A tryptophan on a helix is the landmark of this site, which also takes in acidic loops and strands bearing phenylalanines and glutamates. The target was a cupin domain-containing protein from Polyangia, possibly a single domain of it, and the binder was a 116-residue nanobody.

Target sequence: MTTDTKHLSAFTLARTYVHLSNLGGASAVDVDEHFWETLMQRDDLLEGRLLGLFHLEQDSDHCEMHPAGDEILILLSGAIDVVFHEADGDRVAQLRDFQTCIVPQGVWHRVRVQAPSQLIFITPGKGTETRPPSEDAA

Starting nanobody: QLQLVESGGGLVQAGGSMRLSCAASGSISNYLYGWHRQAPGKQRELVAAIYDGSTGYDDSVKGRFTISRDNTKNTVYLQMNSLKVEDTAVYYCARLMLKFGFPIYWGQGTQVTVSS

The two are predicted to dock like this:
Amino acid sequence: MTTDTKHLSAFTLARTYVHLSNLGGASAVDVDEHFWETLMQRDDLLEGRLLGLFHLEQDSDHCEMHPAGDEILILLSGAIDVVFHEADGDRVAQLRDFQTCIVPQGVWHRVRVQAPSQLIFITPGKGTETRPPSEDAA
Amino acid sequence: QLQLVESGGGLVQAGGSMRLSCAASGSISNYLYGWHRQAPGKQRELVAAIYDGSTGYDDSVKGRFTISRDNTKNTVYLQMNSLKVEDTAVYYCARLMLKFGFPIYWGQGTQVTVSS
């Protein structure tokens, strides 16, 4: 299956995710016109972690929480704030070029965008929960 | 808070067509939307998705259903052709998380009943 084949050549994260298996494997997943067809049939992508690149120009439309493990967020360029909603109050990590944060397993968080940004995510998908951001804004 | 309101469901004979609409209370541009359905006794399943002009379909509906959008009306559509009795379900519009497709916002649902 072409979208899931391990590559021996360079590819761009602009149109490709990488699935990282729990056993140390890595597979490229094409993000093209047929990606959503593949996603509907690929519950295996929720195991392990998914690595990808987002171009961000606006705040996230949701908060998210990943119960299956830690998430790594790497800012290649731009400016974002990662807002963590913890039991003792909100914390903010301000990321600029090449800065990185680790979102701990189980921690609700969202992203605010201060400038157009290129963000790598490495995220464990299994069991991920979401909620609208209006509950945080209050 | 984003609200999604589905309409267009009802009773239709097998082989017929129906168009569902999902009116959003805000802009739909640059967001991932999907149509899910839940047949009696079954789990809710994603059947079609649309992001920035790219579309995807479950194998059970490919070639028969078409998801589309009108950004000026903040509306997502599902055109359902060649309907089968097994398409009978409550159909839900959802705004989905981009990286994994998990639903963030749901509509209330609209019933589609296909009679033989």

Numbering runs sequentially along each chain and follows no antibody scheme. All structures here were predicted, and the binding outcomes were computed from them rather than measured.

## Variant 1: F102H+I104V

In the binder's CDR3, Phe102 rested against target Leu46 and Thr128, and Ile104 against target His62 and Thr130. The predicted binding verdict on F102H+I104V was a step down from the starting design.

His102 kept Thr128 but lost target Leu46, while Val104 kept both partners. The more polar ring may have cost a useful hydrophobic contact, though neither swap was tried alone.

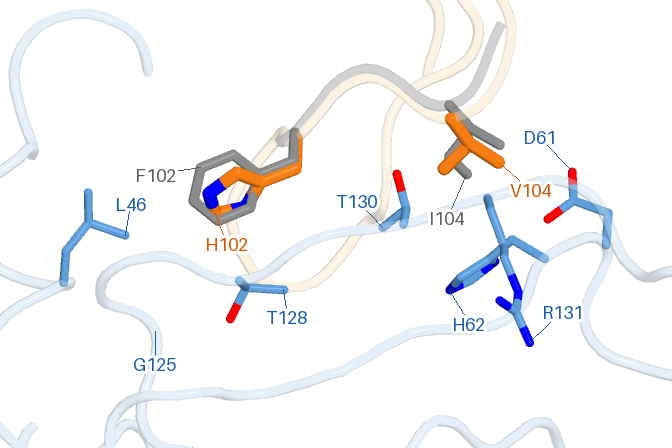
F102H+I104V near target Leu46, His62, Thr128 and Thr130, with old side chains in gray, new ones in orange and target residues in blue. Throughout, dashed lines are the polar contacts of just the one model drawn; the text counts only contacts that most of the models share.

## Variant 2: Y57P+G101L

Binder Tyr57 in CDR2 only grazed target Glu37 and Met40, and Gly101 in CDR3 grazed target Leu39. When Y57P+G101L was introduced into the running best, predicted binding weakened.

Leu101 reached target Trp36, Leu39 and Met40, while Pro57 made no lasting contact. Leucine looked suited to that greasy patch, so proline's restriction of the CDR2 backbone may have outweighed any gain.

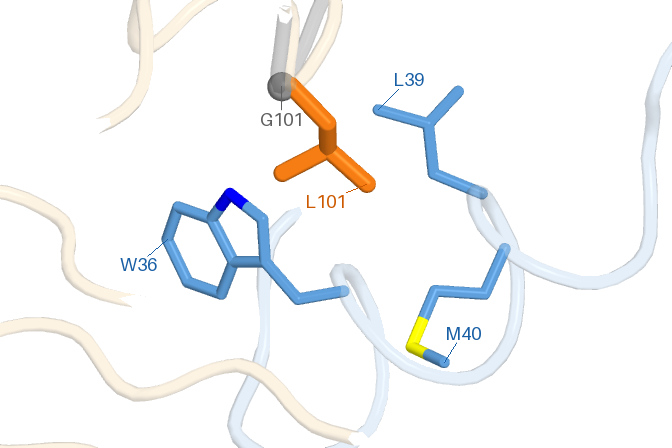
G101L beside target Trp36, Leu39 and Met40.

## Variant 3: Y31R+P103N

Binder Tyr31 in CDR1 hydrogen-bonded to target Gln58 and leaned on Asp61, while the backbone of CDR3's Pro103 bonded to target Thr130. The prediction was that Y31R+P103N, if tested, should come out far behind the running best.

The nanobody could not be placed reliably, leaving no new contacts to interpret. Losing the proline may have loosened CDR3, but the arginine could also have been responsible.

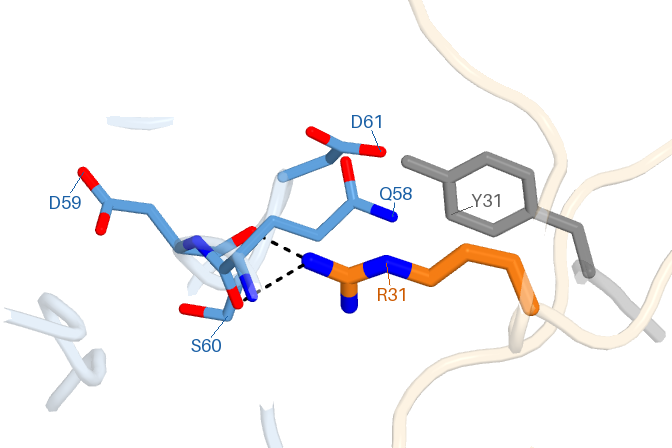
Y31R beside target Gln58, Asp59, Ser60 and Asp61.

## Variant 4: L32V+K99Q

Binder Leu32 in CDR1 touched target Trp36. Lys99 in CDR3 lay against target Phe54, Phe121 and Thr123, hydrogen-bonded to that threonine, and formed salt bridges with Glu64 and Glu71. Carrying L32V+K99Q, the modelled complex appeared less stable than the running best.

Val32 still met Trp36. Gln99 kept the phenylalanines and the hydrogen bond but lost the salt bridges, making the missing charge the likelier cause.

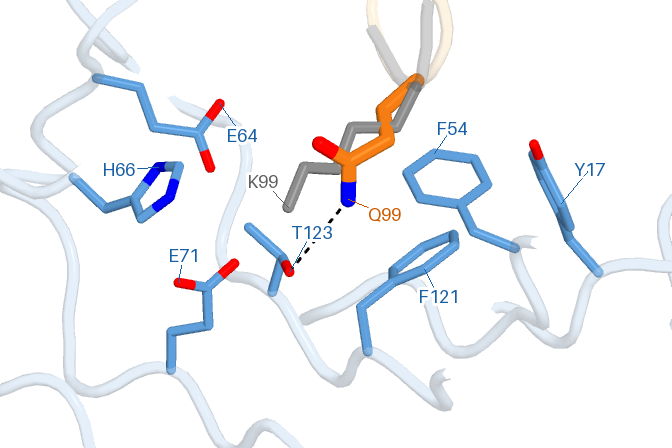
K99Q among target Phe54, Glu64, Glu71, Phe121 and Thr123.

## Variant 5: G101M

Binder Gly101, lacking a side chain, had only brushed target Leu39. With G101M installed, the nanobody was predicted to be a superior binder, and it became the running best.

Met101 settled against target Trp36, Leu39 and Met40, probably burying nonpolar surface on the helix. Leucine had reached the same patch, which cast further suspicion on Y57P in variant 2.

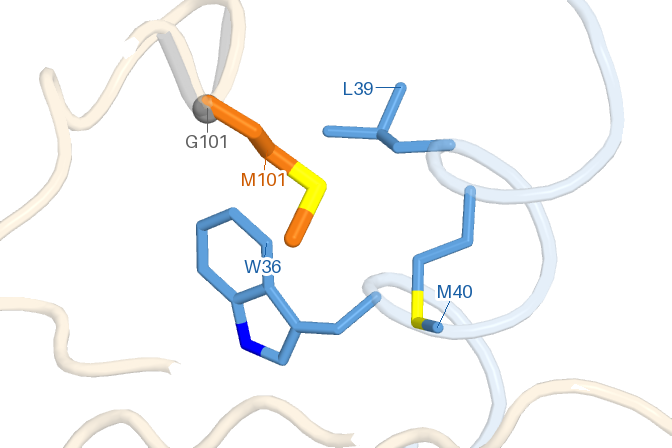
G101M beside target Trp36, Leu39 and Met40.

## Variant 6: Y31I

This swap removed the binder tyrosine that bonded to target Gln58 and rested on Asp61. The computed binding verdict on Y31I was about steady, and the running best kept its tyrosine.

Ile31 found no regular partner, while binder Phe102 picked up target Gly125. The tyrosine's contacts seemed dispensable, so their loss alone was unlikely to explain variant 3.

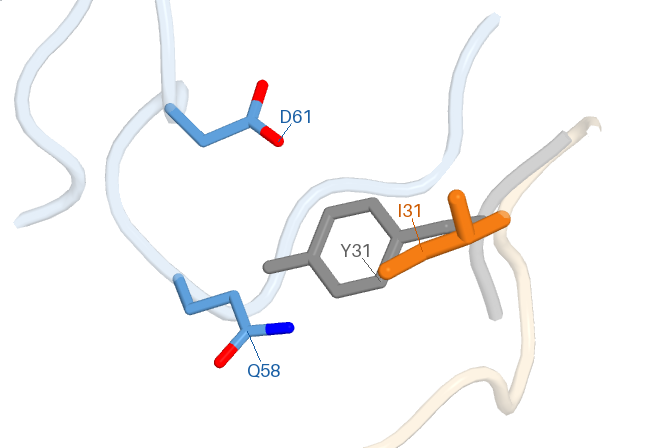
Y31I near target Gln58 and Asp61.

## Variant 7: M97D+M101G

In CDR3, Met97 lay against target Glu64, Thr128 and Thr130, and Met101 covered the target's Trp36 patch. When M97D+M101G went into the running best, predicted binding was essentially unchanged, and the pair was not kept.

Asp97 sat near the like charge of Glu64, and Gly101 gave up most of the patch. Both looked costly, so local contacts did not explain the tie. New contacts elsewhere, with target Tyr17, Glu33 and Gln41, may have compensated.

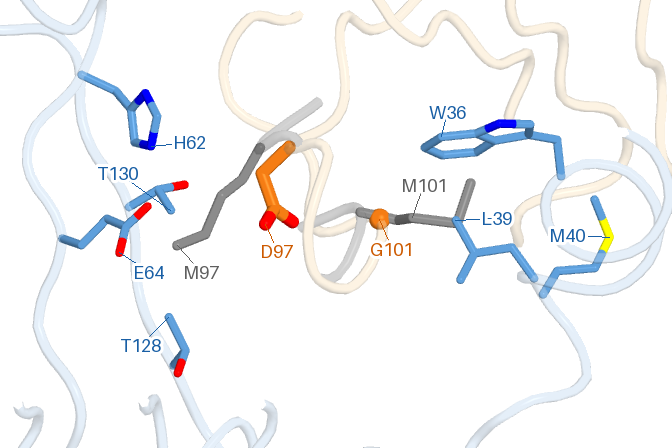
M97D+M101G with target Trp36, Leu39, Met40, Glu64, Thr128 and Thr130.

## Variant 8: F102W

Binder Phe102 was seated against target Leu46 and Thr128. If tested, F102W was expected to finish far behind the running best.

Trp102 merely skimmed those residues and target Gly125 and Gly127, and binder Lys99 lost its packing against target Thr123. The larger ring probably fitted poorly and disturbed the loop. Together with the histidine variant, this suggested a preference for phenylalanine's size and nonpolar character.

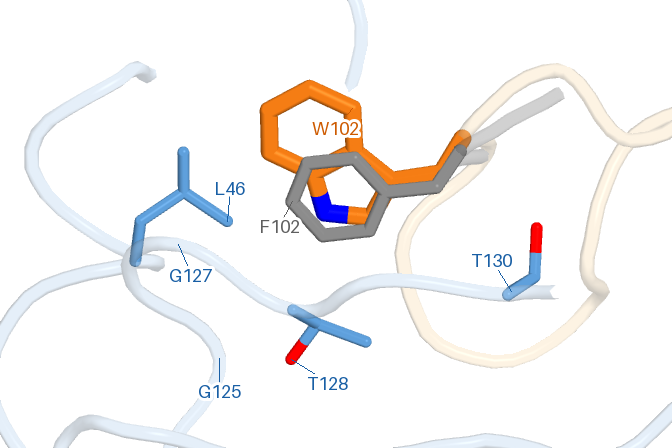
F102W near target Leu46, Gly125, Gly127 and Thr128.

## Variant 9: G56Q+Y105G

Gly56 in CDR2 lightly touched target Trp36, Glu37 and Met40. Tyr105 in CDR3 bonded to the backbone of target Asp61 and lay against Pro132. With G56Q+Y105G aboard, the predicted complex looked less stable than the running best.

Gln56 hydrogen-bonded to the target backbone at Trp36, Leu39 and Met40, but Gly105 held nothing, and the salt bridge from binder Lys62 to target Glu37 disappeared. The new bonds apparently could not repay those losses.

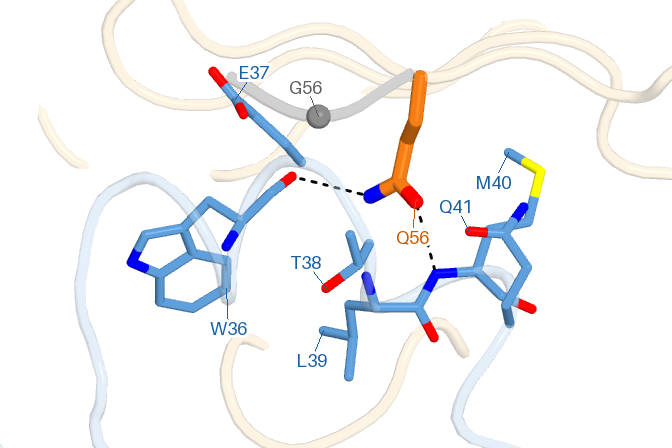
G56Q beside target Trp36, Glu37, Leu39 and Met40.

## Variant 10: K99M

Binder Lys99 ran past target Phe54, Phe121 and Thr123 to pair with Glu64 and Glu71. With K99M installed, the nanobody was predicted to be a far inferior binder.

No trustworthy binding arrangement emerged. Methionine offers a similarly long, flexible chain without the charge, so this lone swap pointed to the salt bridges as an anchor.

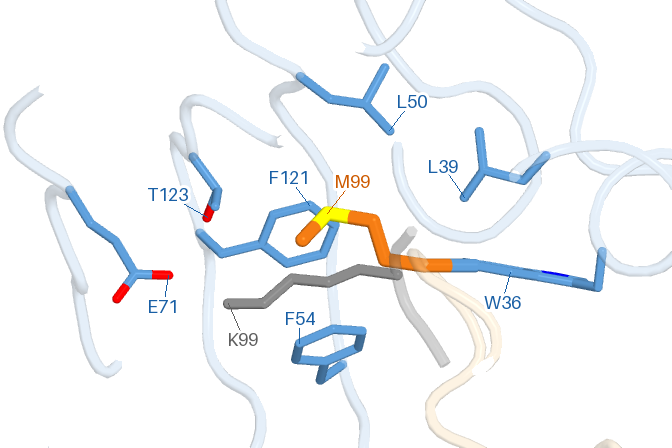
K99M with target Phe54, Glu71, Phe121 and Thr123.

## Variant 11: L32W+Y105N

Binder Leu32 touched target Trp36, while binder Tyr105 engaged target Asp61 and Pro132. The verdict on L32W+Y105N was that computed binding worsened sharply.

Trp32 only grazed target Val31, and Asn105 had no stable partner. The nanobody shifted, and its framework Leu46 and CDR2 Tyr51 lost target Met40 and Trp36, respectively. Crowding at position 32, loss of the tyrosine, or both could have been responsible.

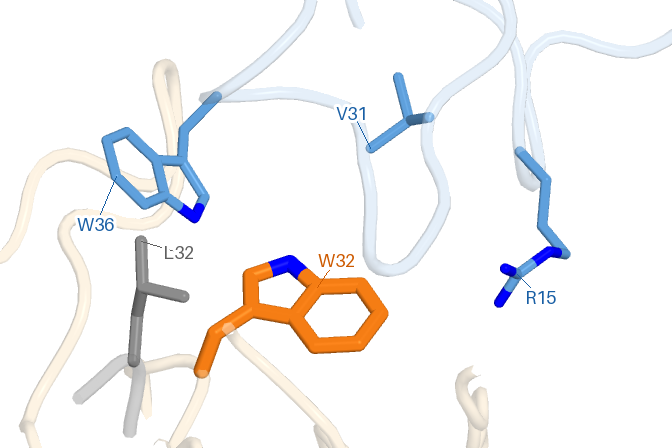
L32W near target Arg15, Val31 and Trp36.

## Variant 12: Y51K+S54R

In CDR2, Tyr51 leaned on target Trp36, and Ser54 brushed target Asp32, Glu33 and Trp36. When Y51K+S54R was introduced, predicted binding improved, and both swaps joined G101M in the running best.

Lys51 retained Trp36, while Arg54 bonded to the backbone of Asp32 and lay along Glu33. Long cationic side chains plausibly suited this acidic loop, although neither formed a salt bridge here and their effects were not separated.

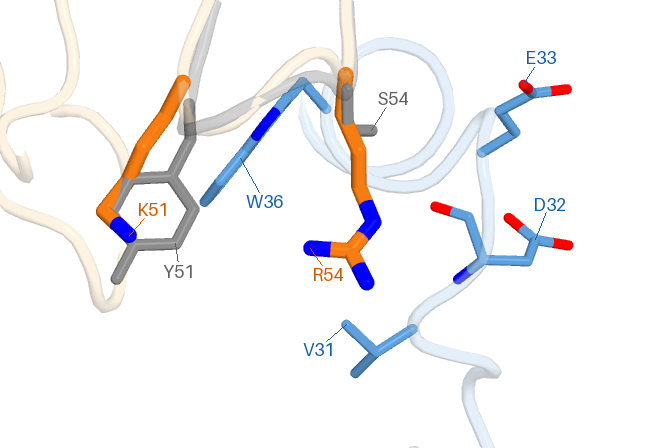
Y51K+S54R beside target Val31, Asp32, Glu33 and Trp36.

## Variant 13: G56Y+I104L

Binder Gly56 skimmed target Trp36, Glu37 and Met40, and binder Ile104 sat on target His62 and Thr130. Put to a test, G56Y+I104L was expected to trail the running best by a wide margin.

Tyr56 pressed against Trp36 and Glu37, and Leu104 kept the isoleucine's partners, but binder Arg54 lost its hold on the acidic loop. The added bulk may have displaced CDR2, though the altered branching at position 104 could also have mattered.

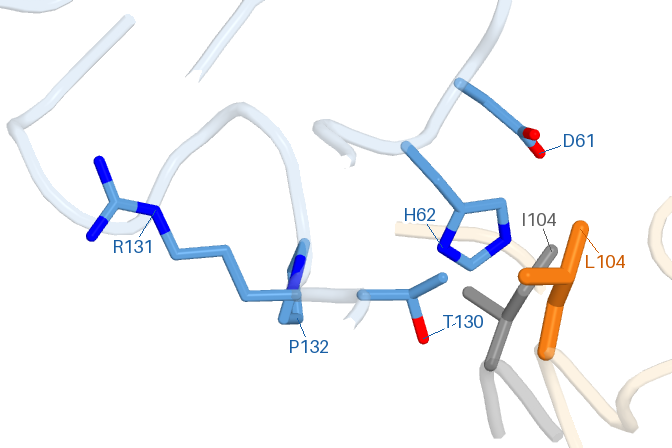
I104L near target His62, Thr130 and Pro132.

## Variant 14: K99T

Binder Lys99 still touched target Phe54 and Phe121 and paired with Glu64 and Glu71. Carrying K99T, the modelled complex appeared much less stable than the running best.

Thr99 retained only Phe121. Short and neutral, it presumably could neither reach the glutamates nor offset their charge.

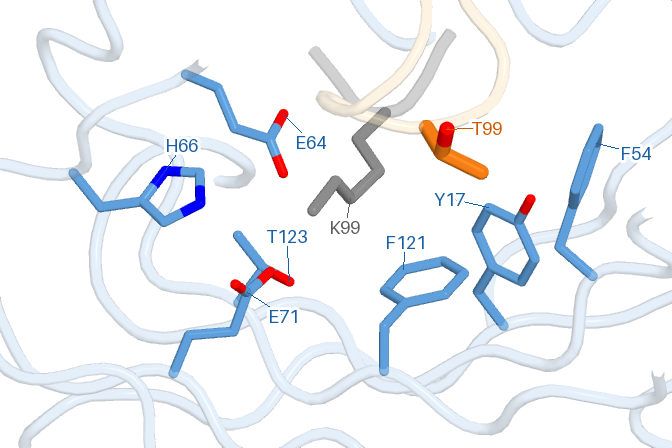
K99T among target Phe54, Glu64, Glu71 and Phe121.

## Variant 15: M97H+L98P

In CDR3, Met97 contacted target Glu64, Thr128 and Thr130, and Leu98 touched target Phe54. With M97H+L98P in place, the nanobody was predicted to bind better, and it became the running best.

His97 hydrogen-bonded to Glu64, and Pro98 nestled against target Phe54 and His62. The nanobody shifted, its Leu32 and Lys51 leaving target Trp36 as its Leu46 moved onto that ring. A polar partner for Glu64 and a stiffer loop may both have helped, but neither swap could be credited alone.

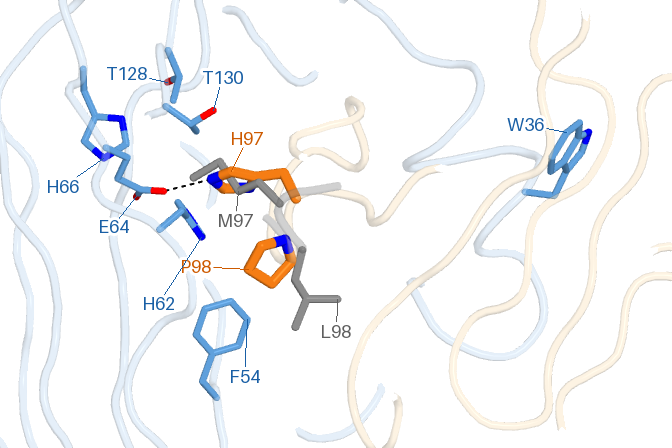
M97H+L98P with target Phe54, His62, Glu64, Thr128 and Thr130.

## Variant 16: K99R

Binder Lys99 now lay against target Phe54, Phe121 and Thr123, with its salt bridges intact. The predicted binding verdict on K99R was roughly steady, so lysine stayed.

Arg99 preserved the phenylalanine contacts and the bridges to target Glu64 and Glu71, adding hydrogen bonds with target Thr123 and Tyr17. A positive charge on a long side chain seemed to be the essential feature.

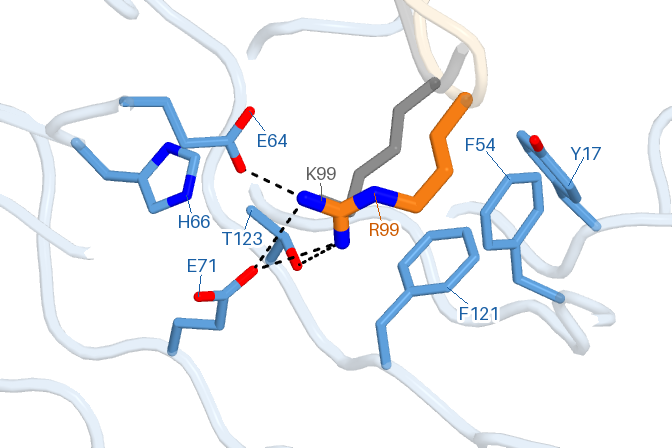
K99R among target Tyr17, Phe54, Glu64, Glu71, Phe121 and Thr123.

## The resulting design

The overall best was variant 15, carrying Y51K+S54R+M97H+L98P+G101M. It was predicted to bind far better than the start, with a confidently modelled interface.

Final sequence: QLQLVESGGGLVQAGGSMRLSCAASGSISNYLYGWHRQAPGKQRELVAAIKDGRTGYDDSVKGRFTISRDNTKNTVYLQMNSLKVEDTAVYYCARLHPKFMFPIYWGQGTQVTVSS

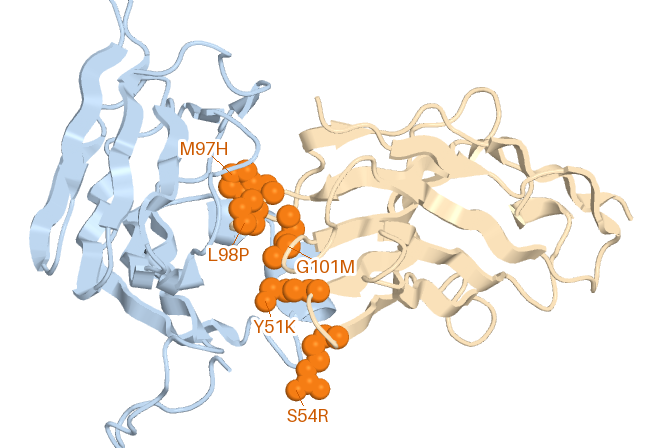
The whole final complex, with the target in pale blue, the binder in pale orange and side chains that differ from the start as orange spheres.

Above all, the predictions favored lysine or arginine at binder position 99, reaching past target Phe54 and Phe121 to Glu64 and Glu71. They also favored methionine at 101 against target Leu39 and Met40, and phenylalanine at 102. Binder Phe100 supplied further hydrophobic packing and binder Arg95 paired with target Asp61, though neither was varied. Two binder pairs were favored as units: cationic Lys51 and Arg54 by the acidic loop, where the arginine finally formed a salt bridge with target Asp32, and polar His97 with rigid Pro98 near target Glu64 and His62.

The clearest things to avoid in the binder were a neutral residue at 99 and tryptophan at 102. On the weaker evidence of paired swaps, the predictions also discouraged proline at 57, enlarging Gly56, and replacing Leu32, Pro103, Ile104 or Tyr105.